Editing a minibinder against the ferric uptake regulation protein

The binder covers a surface of the ferric uptake regulation protein from Hydrogenothermaceae that spans two helices, a strand and several loops, mixing hydrophobic side chains with charged ones. The binder itself has 65 residues, with two helices joined by a loop. All structures and binding outcomes here are computational estimates, and none has been measured.

Target sequence: MKKSELLKEFKHYIKKSGLKYTPQREAIFRKIISTKGHFEIEDLIHKIKTKNMSVSRATVYRTLNILKEMGLVNEVIKYGNKTIYEVALKEHHDHLICKKCGKIIEFHSDEIEKLQDKICNKYDFKPEFHRLEIFGICKECRQK

Starting binder: NESKEEKEERRREYQRLLELYEFLKRLLRYLRKKMRKGGGNPYNIYQVRRRMRRIKRKMKKLKRQ

A model of the two together, with the target as the first chain:
Amino acid sequence: MKKSELLKEFKHYIKKSGLKYTPQREAIFRKIISTKGHFEIEDLIHKIKTKNMSVSRATVYRTLNILKEMGLVNEVIKYGNKTIYEVALKEHHDHLICKKCGKIIEFHSDEIEKLQDKICNKYDFKPEFHRLEIFGICKECRQK
Amino acid sequence: NESKEEKEERRREYQRLLELYEFLKRLLRYLRKKMRKGGGNPYNIYQVRRRMRRIKRKMKKLKRQ
């Protein structure tokens, strides 16, 4: 789906939800949808705050919840008091997660996918989807 | 003895959910097409289906009220 089509749907849904479609809400939408990796909501709030228009924390949370309702954003993991999100239109990938700093590394391995298929075949199991998260300590945190 | 305002709010909520449901149907078609081309993520399809079921139950409840 094109970003312009998603924007039209978002604008329509905002209005149907009884909310005013504002430049602030459009800016939040555009920032979230263009995010290539993962984002944490407080960092997103900081990055969105700009110039002469106030973007409240409440507005960012509400816009994020709307995008979750529209299936455009998924929650990846909760780490401490942080929730990590990603845009739900991305290709499949798995995650390495640092328990010390919360760093997330995306990866994909065809070999792991083949092993998963072998296991499913062995048990005559029809897989629908999988999630693979490896928790550990990243290079930077291992160095102190 | 539901007020006029309460009936109108219920009607707006139903219409909002219906339009969201219809959007999610289009998103699901897009995600399935992406899967047929060897891309995409089946977890996203699962999440969209789950939301659609939840919305349909909510709409059914609003219609009975």

Each design is made from, and compared with, the current lead, which is initially the starting binder.

Would L20→Y damage the interface? L20, in the binder's first helix, lies against the target's Y13, E69 and M70.

Prediction: Yes, binding likely suffers greatly, and the edit is dropped. No reliable bound arrangement emerges. Tyrosine may be too bulky or polar for the space leucine fills.

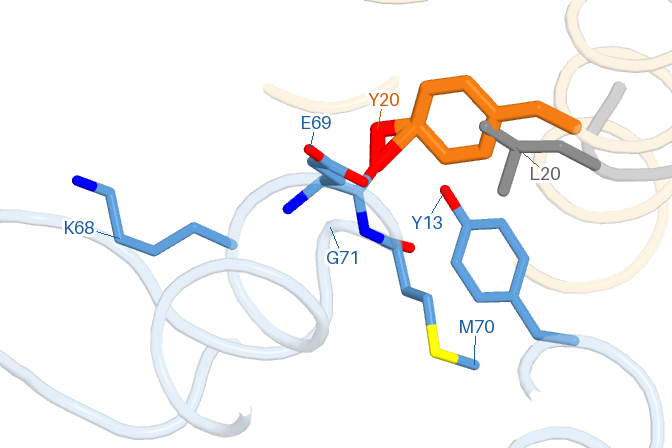
L20→Y beside target Y13, E69 and M70, with the old side chain gray, the new one orange and target residues blue. Only one of the repeated predictions is pictured each time, with dashes for its possible hydrogen bonds; the discussion ignores those that don't recur across predictions.

How does R26→Y alter recognition of the target? R26, also in the first helix, forms a salt bridge with target E9.

Prediction: Recognition worsens, so R26 stays. The binder's placement becomes uncertain, plausibly because tyrosine offers no positive charge to pair with the glutamate.

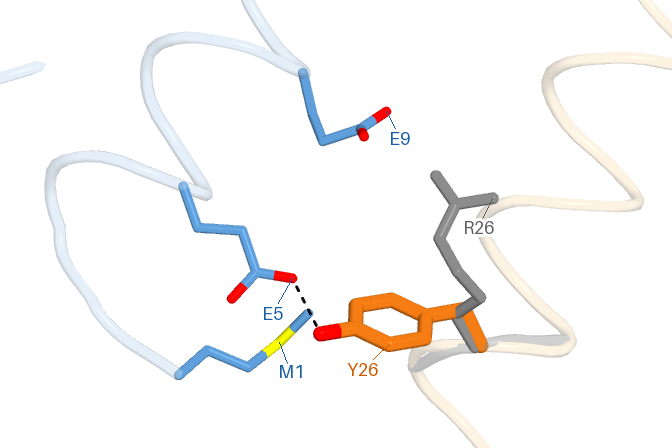
R26→Y with target M1, E5 and E9.

Does Y30→L reduce the binder's hold? Further along that helix, Y30 rests on target M1 and hydrogen-bonds to its backbone.

Prediction: Yes, the hold is much reduced, and Y30 is kept. No dependable complex is modelled. Leucine has neither the hydroxyl nor the flat ring, and either loss could matter.

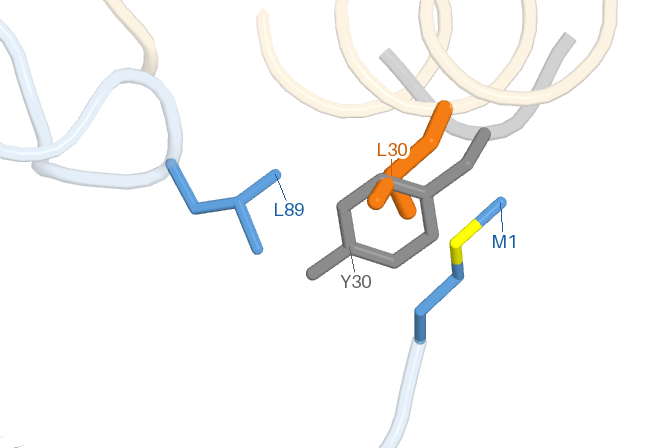
Y30→L with target M1 and L89.

Is L20→E harmful to the interface? It replaces the leucine that meets target Y13, E69 and M70 with an acid.

Prediction: Yes, binding likely suffers severely, and leucine remains. The docking is again unresolved. Glutamate would bring a negative charge into a largely hydrophobic contact beside target E69. Together with the tyrosine result, this suggests a need for a moderately sized, nonpolar side chain.

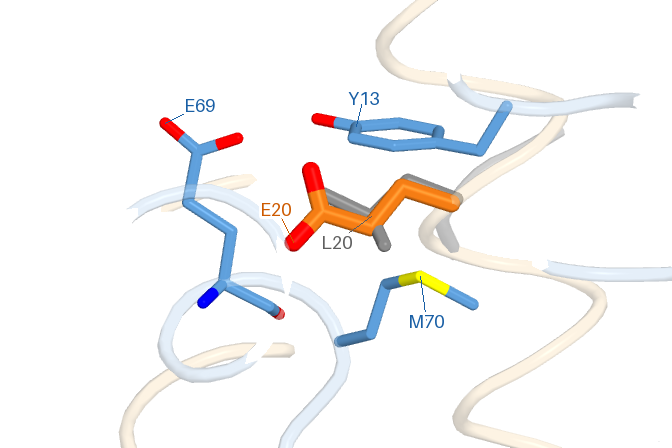
L20→E, overlaid on the earlier design's pose, with target Y13, E69 and M70.

How do R16→Q, E19→N, L27→F and Q47→A together change recognition? In the first helix, R16 hydrogen-bonds to target Y13, touches K16 and S17, and pairs with E69. Binder E19 hydrogen-bonds to target H12 and pairs with K16, while L27 sits against target G71 and L72. In the second helix, Q47 only grazes target N74.

Prediction: Recognition worsens, and the set is discarded. With no trustworthy complex to inspect, the loss cannot be assigned to any one edit.

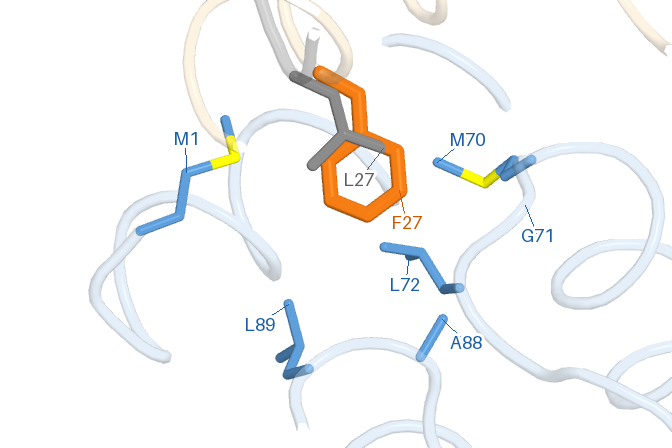
L27→F with target M70, G71, L72 and their neighbours.

Does R16→F alone loosen the hold? The arginine supplies a hydrogen bond to target Y13, a salt bridge to E69 and packing against K16 and S17.

Prediction: No, the hold is about the same, and the current lead stands. Phenylalanine lies against target Y13 and K16 without either polar bond. Its ring may make up for them, so a charge here seems optional.

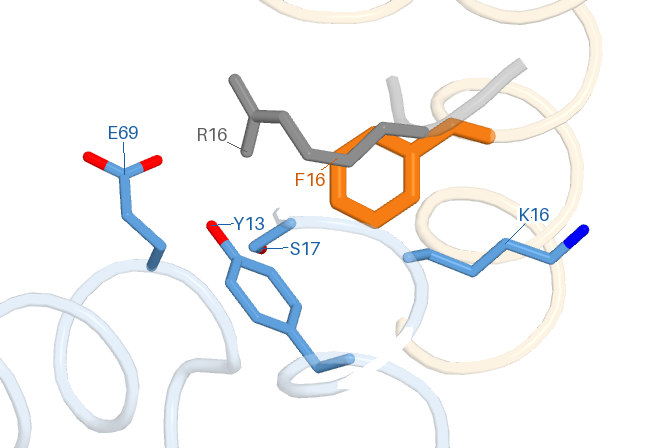
R16→F with target Y13, K16, S17 and E69.

Would R51→M hurt the interface? From the second helix, R51 hydrogen-bonds to the backbone of target K68 and leans on K68 and E69.

Prediction: Yes, binding likely suffers, so arginine is retained. Methionine touches target E69 and G71 but cannot donate the hydrogen bond. That bond, or the positive charge near E69, probably counts for more than the replacement packing.

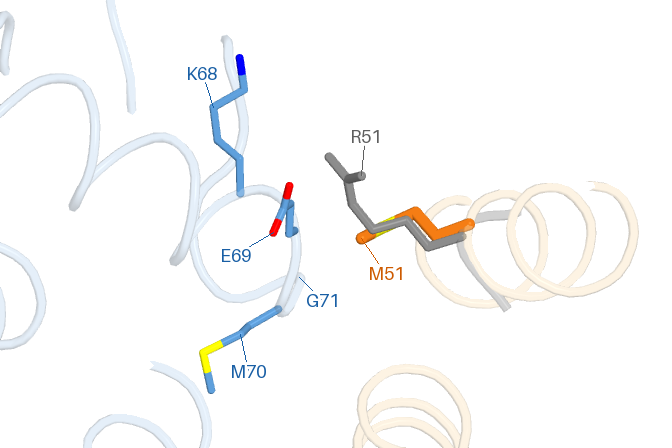
R51→M with target K68, E69, M70 and G71.

What does N44→Q do to recognition? Early in the second helix, N44 hydrogen-bonds to target N74 and to the backbone of A88, a residue it also rests against.

Prediction: Recognition is essentially unchanged, and the edit is not adopted. Glutamine keeps the A88 contacts and reaches target L89, but loses the N74 bond. Elsewhere, target K16 loses its packing with binder R16 and its salt bridge with E19. The gains and losses appear to cancel.

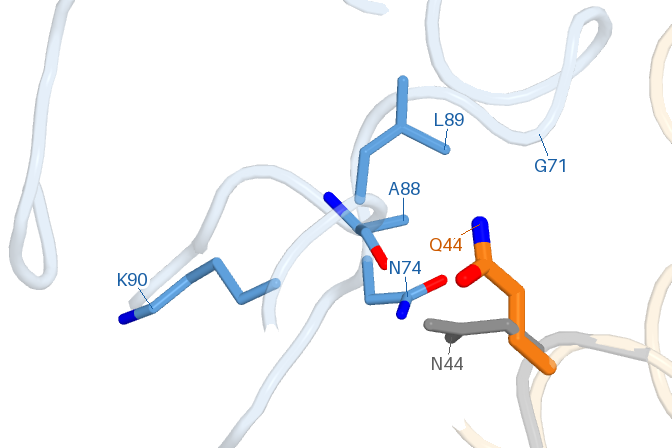
N44→Q with target N74, A88, L89 and K90.

Does E19→T weaken the binder's grip? The glutamate hydrogen-bonds to target H12 and both touches and forms a salt bridge with target K16.

Prediction: No, the grip becomes much firmer, and this design becomes the current lead. Threonine gives up both polar bonds and nestles against target Y13 and K16. Binder F23 gains contact with target L72, while R16 loses its packing on target K16. The shorter, uncharged side chain may let the helix seat better, outweighing an exposed salt bridge.

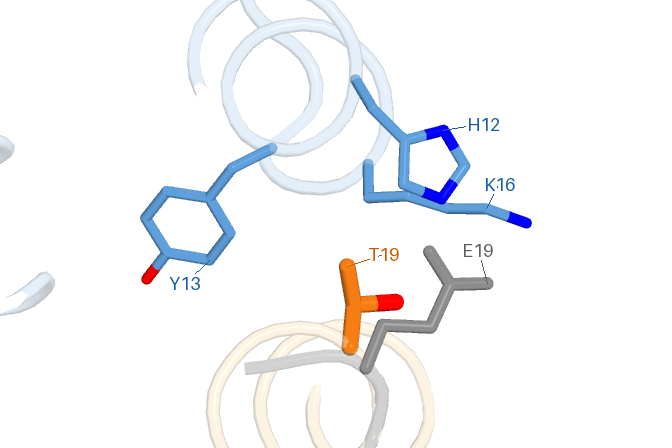
E19→T with target H12, Y13 and K16.

Would L24→I impair the interface? L24, in the first helix, presses against target M70.

Prediction: Yes, binding likely suffers, and L24 stays. Isoleucine only brushes target E69 and M70. It is the same size as leucine but branches closer to the backbone, which probably makes it a poorer fit against the methionine.

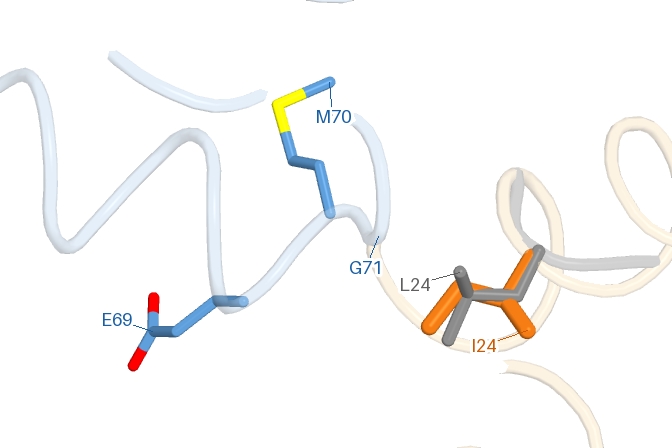
L24→I with target E69, M70 and G71.

How does L31→F affect recognition? This first-helix leucine makes only marginal contact with target L89.

Prediction: Recognition stays about level, so the current lead is unchanged. The larger ring does settle against target L89, but binder G40 loses its backbone hydrogen bond to target E91. One change may offset the other.

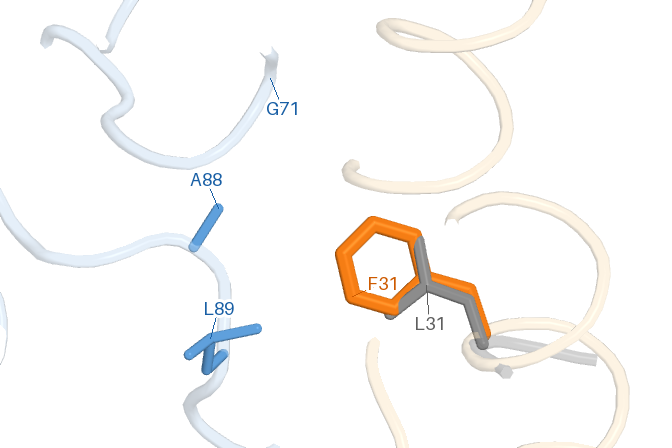
L31→F with target G71, A88 and L89.

Does R26→K lessen the hold? The edit puts a different basic residue where arginine pairs with target E9.

Prediction: No, the hold is largely unaffected, and R26 remains in the current lead. Lysine preserves the salt bridge. Set beside the tyrosine result, this suggests that the charge matters more than which residue carries it.

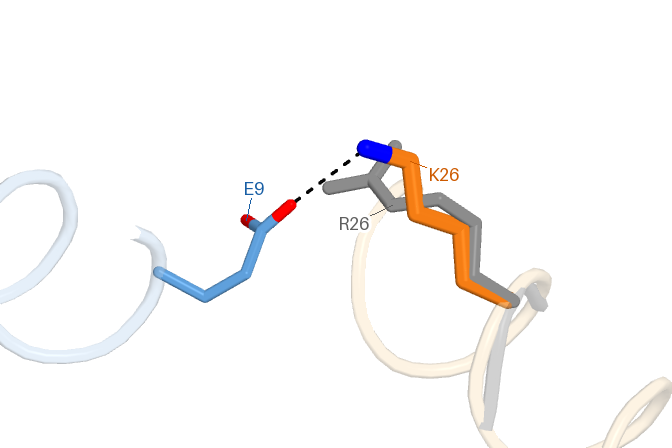
R26→K with target E9.

Would R16→K, G40→D, N41→D and N44→Q jointly damage the interface? R16 engages target Y13, S17 and E69. In the binder's loop, G40 makes backbone hydrogen bonds to target E91 and H92, and N41 touches H92. Binder N44 bonds to target N74 and A88.

Prediction: Yes, binding likely suffers greatly, and none of the edits is kept. No convincing bound structure appears. Adding acids near target E91, or losing glycine's flexibility, could be responsible. N44→Q was tolerated alone in the starting binder, but the cause here is not isolated.

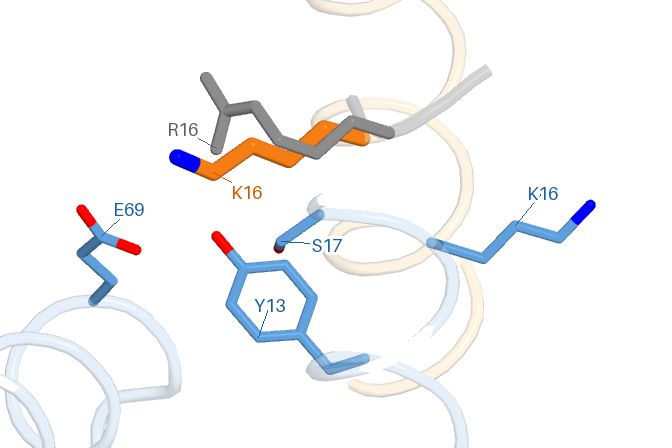
R16→K with target Y13, K16, S17 and E69.

How does L27→S change recognition? The leucine fits against target G71 and L72.

Prediction: Recognition worsens sharply, so L27 is retained. Serine leaves both residues and merely skims target M1, and binder N44 no longer rests on target A88. A small polar side chain probably leaves this hydrophobic patch unfilled.

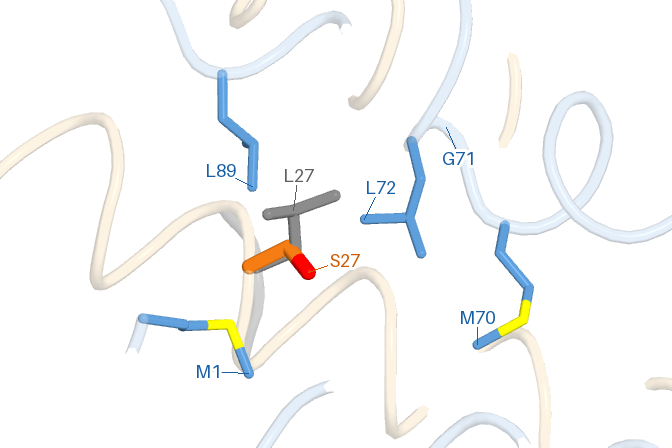
L27→S with target M1, M70, G71, L72 and L89.

Do R16→Y, L24→R, Y30→W and R51→L together reduce the hold? R16 meets target Y13, S17 and E69, and L24 meets target M70. Y30 and R51 hydrogen-bond to the backbones of target M1 and K68, respectively, with Y30 also resting on M1.

Prediction: Yes, the hold is far weaker, and the set is dropped. The complex cannot be modelled with confidence. Other single edits at binder positions 24, 30 and 51 were each unfavorable, so several losses may be adding up.

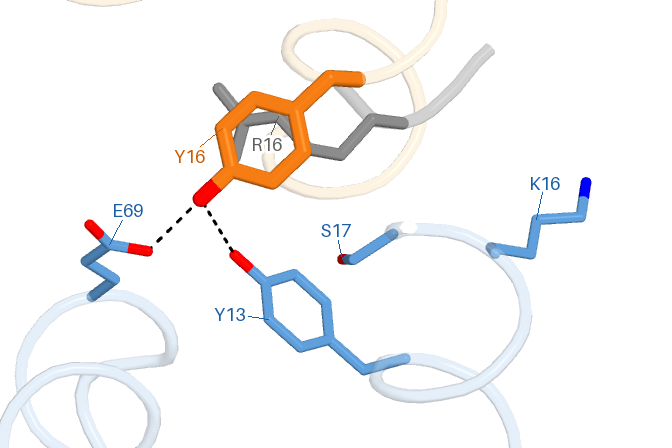
R16→Y with target Y13, K16, S17 and E69.

Would Q15→D, G39→R, P42→A and Y43→E together harm the interface? Q15, in the first helix, has no lasting target contact, and loop residue G39 scarcely reaches target E91. At the start of the second helix, P42 touches target F129, and Y43 lies against F129 and R131.

Prediction: No, binding likely benefits, and all four edits enter the current lead. Binder D15 still makes no stable contact, R39 lies against target E91, and A42 stays on F129. Binder E43 keeps tyrosine's packing partners and adds a salt bridge to target R131. Elsewhere, binder R16 regains target K16 and T19 reaches H12, while G40 loses its bond to E91. Better charge matching is a plausible reason, though no edit can be credited individually.

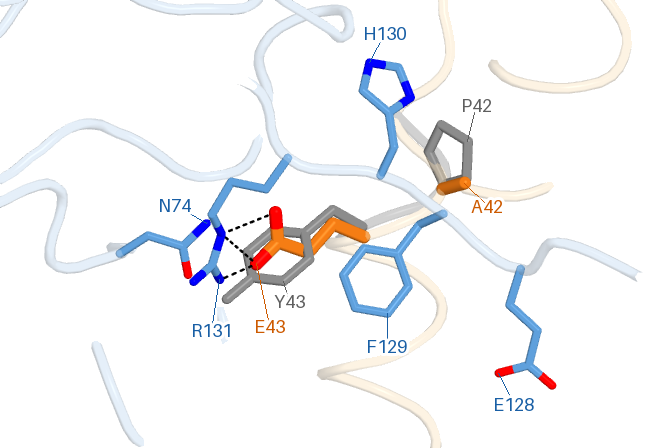
Y43→E and P42→A with target E128, F129, H130 and R131.

This last design is the best overall, combining E19→T with Q15→D, G39→R, P42→A and Y43→E. It has a confidently modelled interface and is predicted to bind far better than the starting binder.

Final binder: NESKEEKEERRREYDRLLTLYEFLKRLLRYLRKKMRKGRGNAENIYQVRRRMRRIKRKMKKLKRQ

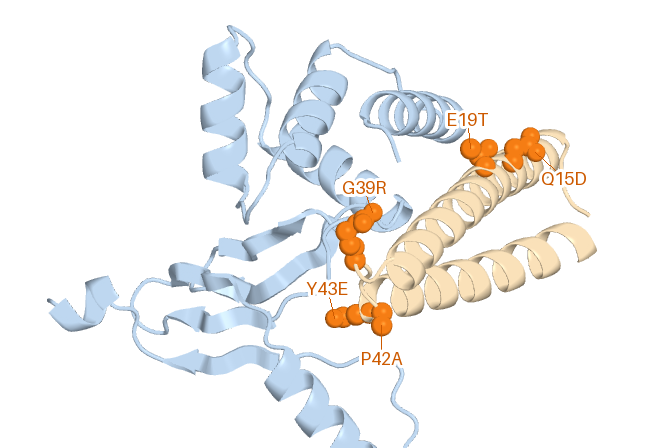
The whole final complex, with the target pale blue, the binder pale orange and side chains that differ from the start as orange spheres.

The predictions favor a closely fitted hydrophobic face on the binder's first helix, with leucines at 20, 24 and 27 covering target Y13, M70, G71 and L72. Binder F23 shares this patch but is never varied. At 19, compact threonine is strongly preferred to glutamate. Around that face, the predictions favor a positive charge at 26 for target E9, and tyrosine at 30 and arginine at 51 for the backbones of target M1 and K68. Binder R39, A42 and E43 are favored as part of a group, facing target E91, F129 and R131. There is latitude for phenylalanine at 16 or 31 and glutamine at 44.

The modelled results argue against a bulky polar ring or an acid at binder position 20, early branching at 24, a small polar residue at 27, and removing the polar groups at 26, 30 or 51.